Client: My target is a transposase related protein from Bacillales, containing a zinc-ribbon DNA-binding domain.

Target sequence: MIQLYDFGIDVQTYANRGKQNAFPFIHRCPHCQAKRNLYRHGYYERNALVGQDAYRIWVARYRCAICKKTVSVLPTFLLPYFQYTIWTIIHWLKERLSSLLGKGKGSSKFFPLRQGVDVYMHRFLAHLPWLRWFFQTKGKQIPRLSDEPLVQAQEWIQHLEGDGLEKLIEAMWKEQSTHFLANRFGA

Starting 92-residue minibinder: SLKELKKLIRENSFEEIKEEYNLLVPDDDDDIDPKNRKFASYNIFAIFLKKLVSKKEAEKVLDKAKKDYYKKEFDSEKEAFLFMFKVTLKVD

Folding the sequences together gives this model.
């Protein structure tokens, strides 16, 4: 299982620190809810992809002494099950929306692969009602929303680009085991 | 150049190319969705191409690959890269 944590640093700094990152103490097992029974259980390497740059990062694993299941602690700049930072994906969605609405120059025709961006676009569009619901239940300010789905998506992207995006994703994951780019059937 | 890249692909194994060019290929990442991994592998290959061939040559390879790449299923990142190498060899 994945748990998100805000290390308070960017991708490059996190990558440079490697195993020397300030990995948190985990107070509650996300599987069995046991308190103060999660202990460090090694690391694994993975990619963190930022636009056209690639970093190798270390992700800490923990093991619950009660249920014996593992928990990986992922930095909040990455989405669960994604190699790309949330900011990279948001940038691609923003450019794709501008192109679909006839206002933008497209990105490079070979990078990122449009079919992959369109998978993320379809997921994002399908989550717009859920995203509105999530903001309403949290008492958060909702942007003025067009009835046109692509315009509404663009309005949401502009609203989400704020400094609080990583904390928002962390809250979505903690409370709902999902986020606005998740597979509809996944988690 | 593309000619030099083709020679490299023909004369070396994937593992030799991976090691010499420091390809960032995930090998034990159990928290990645297969569709996200496939998309990421394409983009890592595109980064690799842009370092070794001209922009126009890279675009030829990627244009040839992109429609078929998305439709294929790969059991590993290595298989995805080997597909892209095969496409590279077919570009004129």
């Amino acid at each position: 299982m994945i748990q998100l944590y805000d290390f308070g640093i960017d991708v490059q700094t996190y990558a440079n620190r490697g195993k020397q990152n300030a990995f948190p103490f985990i107070h509650r097992c996300p599987h069995c809810q046991a308190k103060r029974n999660l202990y460090r259980h090694g690391y694994y390497e993975r990619n963190a992809l930022v636009g056209q740059d690639a970093y190798r990062i270390w992700v800490a694993r923990y093991r619950c002494a009660i249920c014996k299941k593992t928990v990986s602690v992922l930095p909040t700049f990455l989405l669960p099950y994604f190699q790309y930072t949330i900011w990279t994906i948001i940038h691609w969605l923003k450019e794709r929306l501008s192109s679909l609405l006839g206002k933008g120059k497209g990105s490079s025709k070979f990078f990122p692969l449009r079919q992959g961006v369109d998978v993320y676009m379809h997921r994002f569009l399908a989550h717009l009602p859920w995203l509105r619901w999530f903001f309403q239940t949290k008492g958060k300010q909702i942007p003025r929303l067009s009835d046109e789905p692509l315009v509404q998506a663009q309005e949401w992207i502009q609203h989400l680009e704020g400094d609080g995006l990583e904390k928002l994703i962390e809250a979505m994951w903690k409370e709902q085991s999902t986020h606005f780019l998740a597979n509809r059937f996944g988690a | 150049s593309l000619k030099e890249l083709k020679k490299l692909i023909r004369e070396n194994s994937f593992e030799e190319i991976k090691e010499e060019y420091n390809l960032l290929v995930p090998d034990d990442d159990d928290d990645i969705d297969p569709k996200n991994r496939k998309f990421a592998s394409y983009n890592i290959f595109a980064i690799f191409l842009k370092k070794l061939v001209s922009k126009k040559e890279a675009e030829k390879v990627l244009d040839k690959a992109k429609k078929d790449y998305y439709k294929k299923e790969f059991d590993s990142e290595k298989e995805a890269f080997l597909f892209m190498f095969k496409v590279t060899l077919k570009v004129d």

How does the binder sit?

Consultant: Its third helix carries much of the interface, with Phe39 nestled among target Tyr84, Trp92, Pro112, Leu113, Gly116 and Tyr120. The preceding acidic loop meets target Arg46 and Tyr81, and the fourth helix reaches target Phe110 and Gln115. All structures and binding outcomes here are computed, not measured.

Client: Binder Ile32 touches target Gln83, and binder Asn43 hydrogen-bonds to target Tyr84. Would I32Y with N43V weaken binding?

Consultant: Yes, it is predicted to be weaker, with no reliable placement. Valine cannot make that hydrogen bond, though the bulky tyrosine could also be responsible.

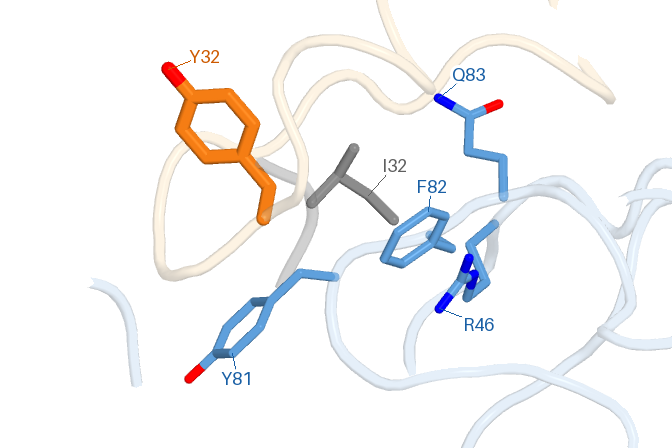
I32Y overlaid on the earlier pose, with the old side chain gray, the new orange, and target residues including Tyr81 and Gln83 blue. These views use one predicted model apiece and draw its polar contacts as dashes; the text counts only contacts that most of the models share.

Client: Binder Asn36 bonds to target Tyr120 and the Tyr81 backbone, while binder Lys66 grazes target Lys109 and Leu113. Should we expect improvement from N36D with K66E?

Consultant: No, expect no meaningful change, so the start remains the incumbent. Binder Asp36 keeps target Tyr120 and switches its backbone partner to Gln83, while binder Glu66 rests on target Leu113. Binder Asp31 loses target Tyr44, so gains and losses may cancel.

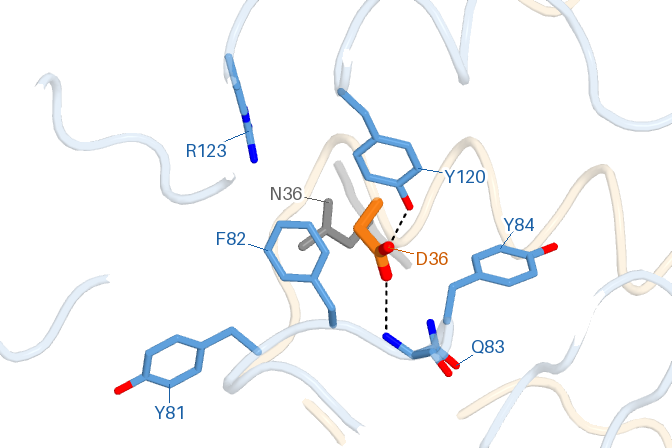
N36D beside target Tyr81, Gln83 and Tyr120.

Client: Binder Asp33 pairs backbones with target Tyr81, which binder Asn36 also contacts. Can D33W with N36W out-bind the incumbent?

Consultant: No, it is predicted to fall far short. Its position is uncertain, but two large indole rings probably crowd a site suited to small polar groups.

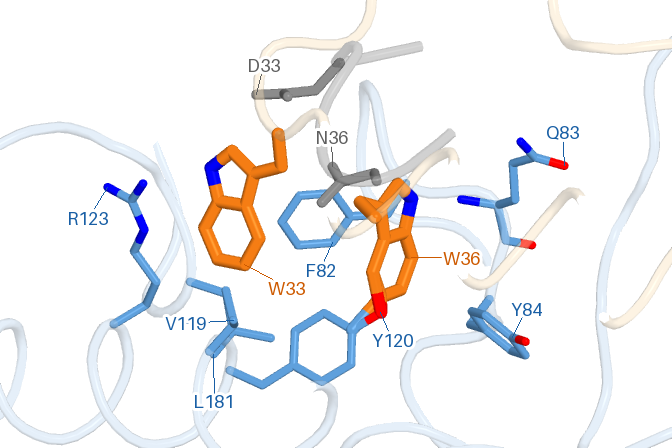
N36W and D33W near target Phe82, Tyr120 and Arg123.

Client: Binder Phe39 occupies that aromatic pocket, and binder Leu62 leans on target Phe110. Do F39Y and L62P make a weaker binder?

Consultant: Yes, far weaker in the prediction, with no dependable pose. Burying a hydroxyl may be costly, and proline may disrupt the fourth helix.

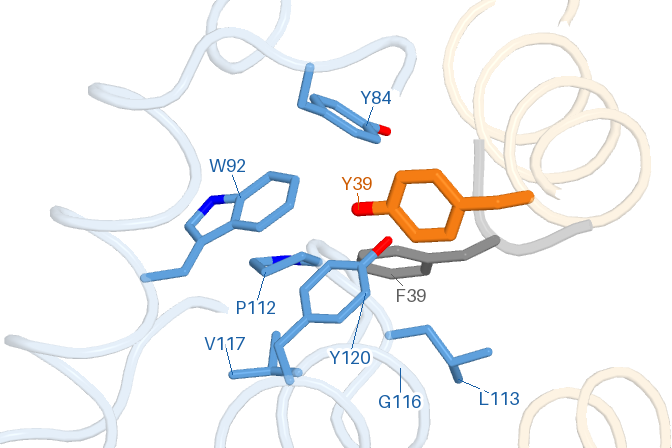
F39Y overlaid on the earlier pose, among target Tyr84, Trp92 and Tyr120.

Client: Binder Asn43 lies against target Tyr84 and Phe111, and binder Lys50 bonds to target Gln52. Would N43I with K50F improve things?

Consultant: No, expect a steep decline. The new contacts are unresolved, but both replacements remove hydrogen-bonding groups, a plausible cause.

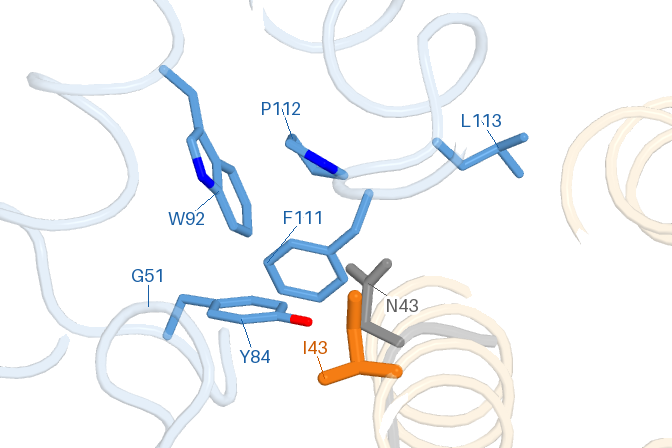
N43I overlaid on the earlier pose, near target Tyr84 and Phe111.

Client: In the binder's loop, Asp28 has no lasting contact, while Asp33 holds target Tyr81. Can D28I with D33Y beat the incumbent?

Consultant: No, predicted binding falls far short, and no clear pose emerges. Tyrosine could still make a backbone bond, so altered loop shape or lost negative charge may be the trouble.

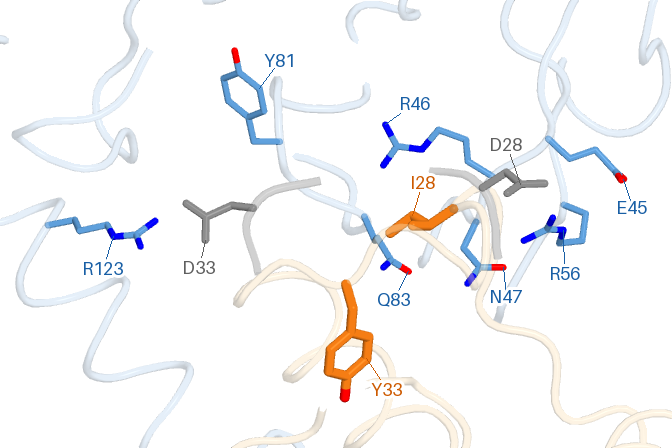
D33Y and D28I overlaid on the earlier pose, with target Arg46, Tyr81 and Arg123.

Client: Binder Asn43 contacts target Tyr84, and binder Ile47 touches target Gln52. Might N43Y with I47H weaken binding?

Consultant: Yes, weaker binding is predicted, without a settled arrangement. Perhaps the rings fit poorly along this face of the helix.

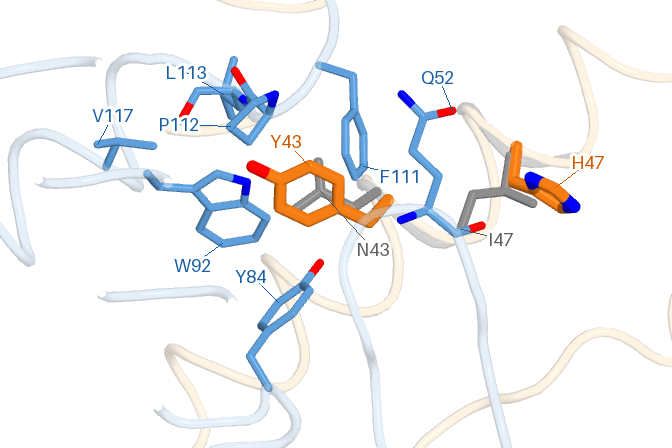
N43Y and I47H overlaid on the earlier pose, with target Gln52, Tyr84 and Phe111.

Client: Binder Lys35 brushes target Arg123, and binder Tyr42 meets target Leu113 and bonds to the Phe110 backbone. Should K35R with Y42K help?

Consultant: No, expect a large decline. No placement is trustworthy, but flexible, charged lysine seems a poor substitute for a ring against leucine.

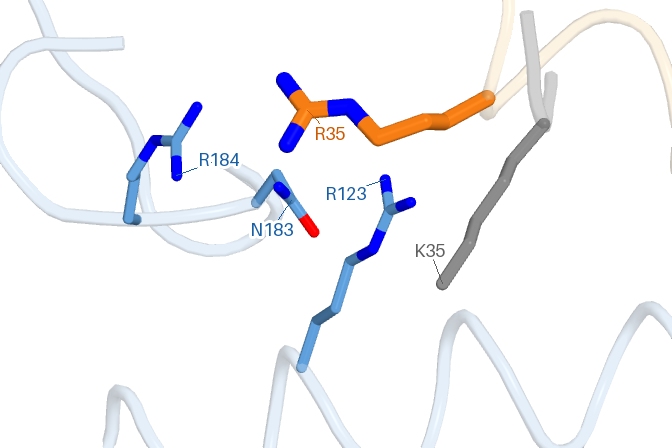
K35R near target Arg123, Asn183 and Arg184.

Client: Binder Ala40 touches target Gln83 and Tyr84, while binder Ile44 and Glu59 meet target Leu49 and Phe110 respectively. Can A40L, I44L and E59F together out-bind the incumbent?

Consultant: No, they fall short in the prediction. The geometry is uncertain, leaving it unclear which change hurts.

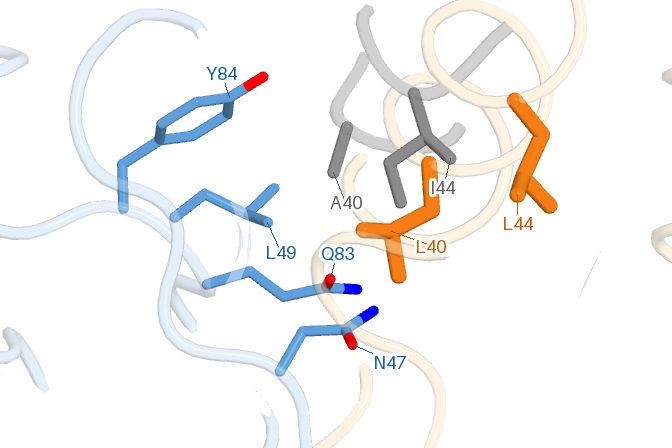
A40L and I44L overlaid on the earlier pose, with target Leu49, Gln83 and Tyr84.

Client: Take binder Ile32, on target Gln83, and binder Asn43, on target Tyr84. Is I32F with N43Y weaker?

Consultant: Yes, it is computed to be much weaker, with no convincing pose. Both variants containing N43Y decline, which casts suspicion on it without isolating it.

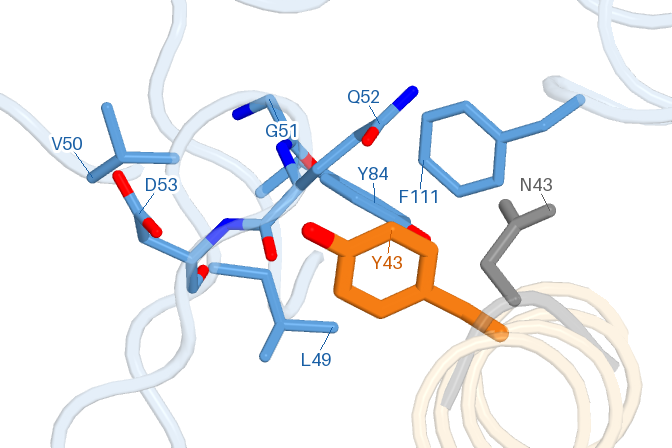
N43Y overlaid on the earlier pose, near target Leu49, Tyr84 and Phe111.

Client: Binder Ala40 sits against target Gln83 and Tyr84, and binder Lys66 skims target Leu113. If we introduce A40R and K66L, should binding improve?

Consultant: No, expect about the same. Binder Arg40 retains target Gln83, and binder Leu66 meets target Phe110 and Leu113. Binder Ile32 and Asn36 lose some packing, possibly offsetting that gain.

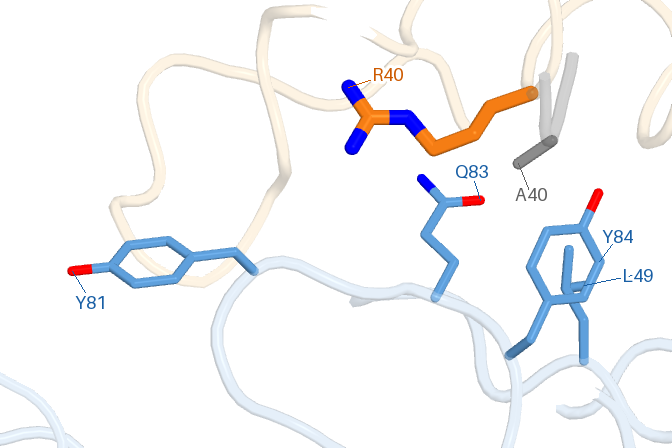
A40R beside target Gln83 and Tyr84.

Client: Binder Ile32, Asp33 and Asn43 contact target Gln83, Tyr81 and Tyr84 respectively. Can I32V, D33N and N43D beat the incumbent?

Consultant: No, predicted binding falls short, so the start still stands. The pose is doubtful, but placing aspartate's charge among the target's aromatic rings could be costly.

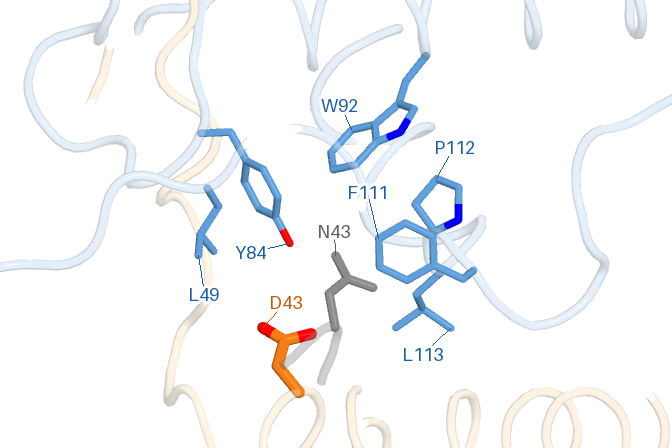
N43D overlaid on the earlier pose, among target Tyr84, Trp92 and Phe111.

Client: Binder Pro26 grazes target Arg56, binder Asn36 bonds to target Tyr81 and Tyr120, and binder Tyr70 touches target Gln115. Do P26N, N36D and Y70E weaken binding?

Consultant: Not weaker; predicted to be far stronger, in fact, and this becomes the incumbent. Binder Asn26 bonds to target Gln83 and the Asn47 backbone, while binder Val25 and Asp27 gain bonds to target Arg56 and Glu45. Binder Asp36 bonds to target Gln83 and Tyr120. Binder Glu70 touches target Leu113 and Gln115, bonding to the latter through its own backbone.

Replacing proline may let the loop settle along the target's strand. N36D appears in an earlier tie, hinting that its companions matter more, but this step cannot separate them.

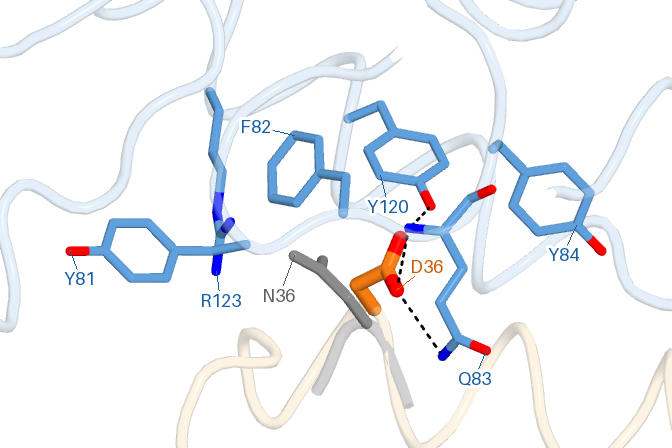
N36D with target Phe82, Gln83 and Tyr120.

Client: Binder Arg37 only brushes target Gln83, and binder Tyr42 now covers target Pro112 and Leu113. Should R37N with Y42I bring improvement?

Consultant: No, expect a sharp decline. Binder Asn37 bonds to target Gln83, but binder Ile42 loses target Pro112, and binder Asp27 loses target Glu45. Both steps replacing binder Tyr42 fare badly, suggesting its broad ring matters.

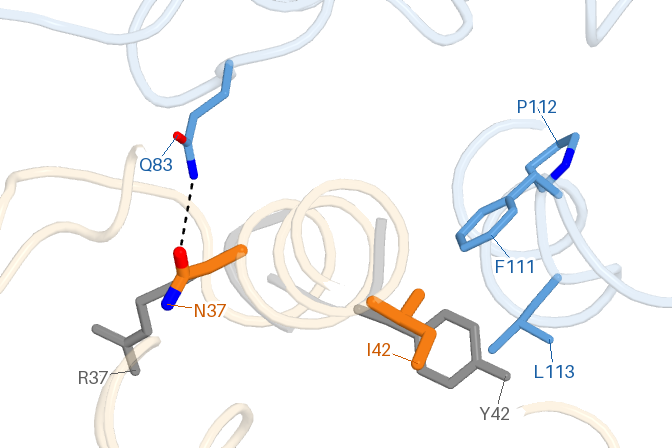
Y42I and R37N with target Gln83, Pro112 and Leu113.

Client: Binder Leu23, in the loop, lacks a steady partner, and binder Asp36 bonds to target Gln83 and Tyr120. Can L23I with D36N out-bind the incumbent?

Consultant: Yes, it is predicted to, and both changes carry forward. Binder Asn36 keeps target Gln83 and gains packing on Tyr84, though it loses the Tyr120 bond. Binder Ile23 hardly reaches target Arg56, but binder Asn22 now bonds to that arginine. The benefit could come from a shifted loop, the neutral amide, or both.

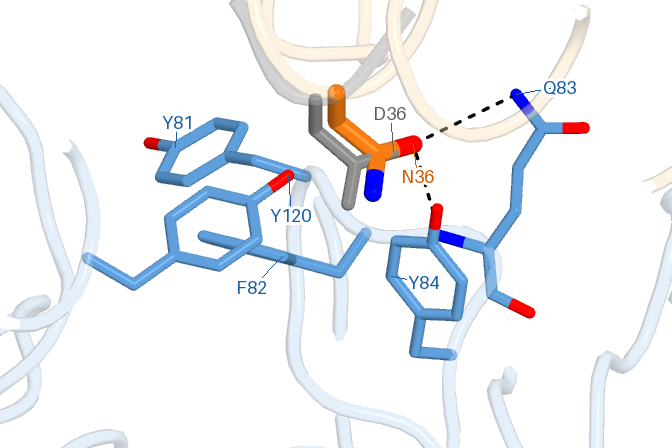
D36N beside target Phe82, Gln83 and Tyr84.

Client: Binder Asp29 forms a salt bridge with target Arg46, binder Lys35 touches target Val119, and binder Lys66 bonds to the target's Lys109 backbone. Would D29K, K35Y and K66E weaken binding?

Consultant: Yes, the prediction is weaker. Binder Tyr35 gains contacts with target Gly116 and Tyr120, but the charge reversals remove the salt bridge and the bond to target Lys109. Those losses probably outweigh the gain.

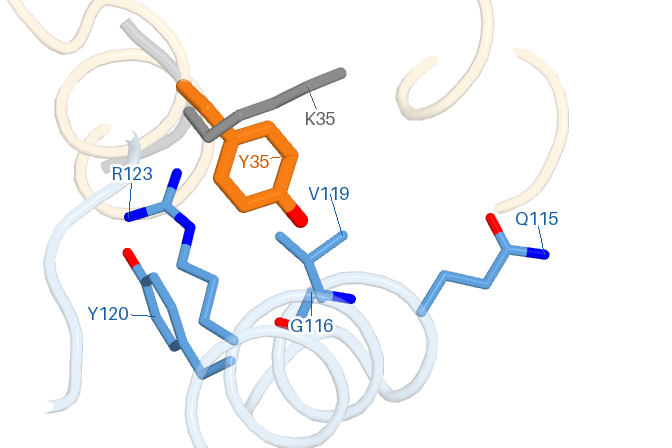
K35Y near target Gly116, Val119 and Tyr120.

Client: Which design comes out best?

Consultant: The one carrying L23I, P26N and Y70E, with binder Asn36 restored. It has a confidently modelled interface and is predicted to bind far better than the start.

Its sequence: SLKELKKLIRENSFEEIKEEYNILVNDDDDDIDPKNRKFASYNIFAIFLKKLVSKKEAEKVLDKAKKDYEKKEFDSEKEAFLFMFKVTLKVD

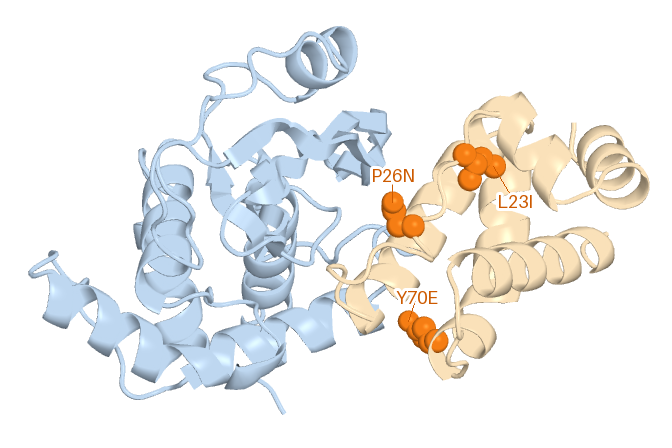
The final complex, with the target pale blue, the binder pale orange, and side chains differing from the start as orange spheres.

Client: What does this target want from a binder?

Consultant: The predictions favor a polar, acidic loop along target Glu45 to Asn47, with binder Asn26 supplying hydrogen bonds and binder Asp29 and Asp33 pairing with target Arg46 and Arg123. On the third helix, they favor small amides at 36 and 43 beside target Gln83 and Tyr84, although aspartate is tolerated at 36. Binder Phe39 and Tyr42 provide rings around target Leu113. On the fourth helix, binder Leu62 covers target Phe110 and Phe111, and binder Glu70 engages target Gln115.

Because the changes come in groups, these preferences are inferences. The predictions argue against large rings at binder positions 32, 33 and 36, replacing Phe39, Tyr42 or Asn43, reversing the charge at 29, and putting proline in the fourth helix.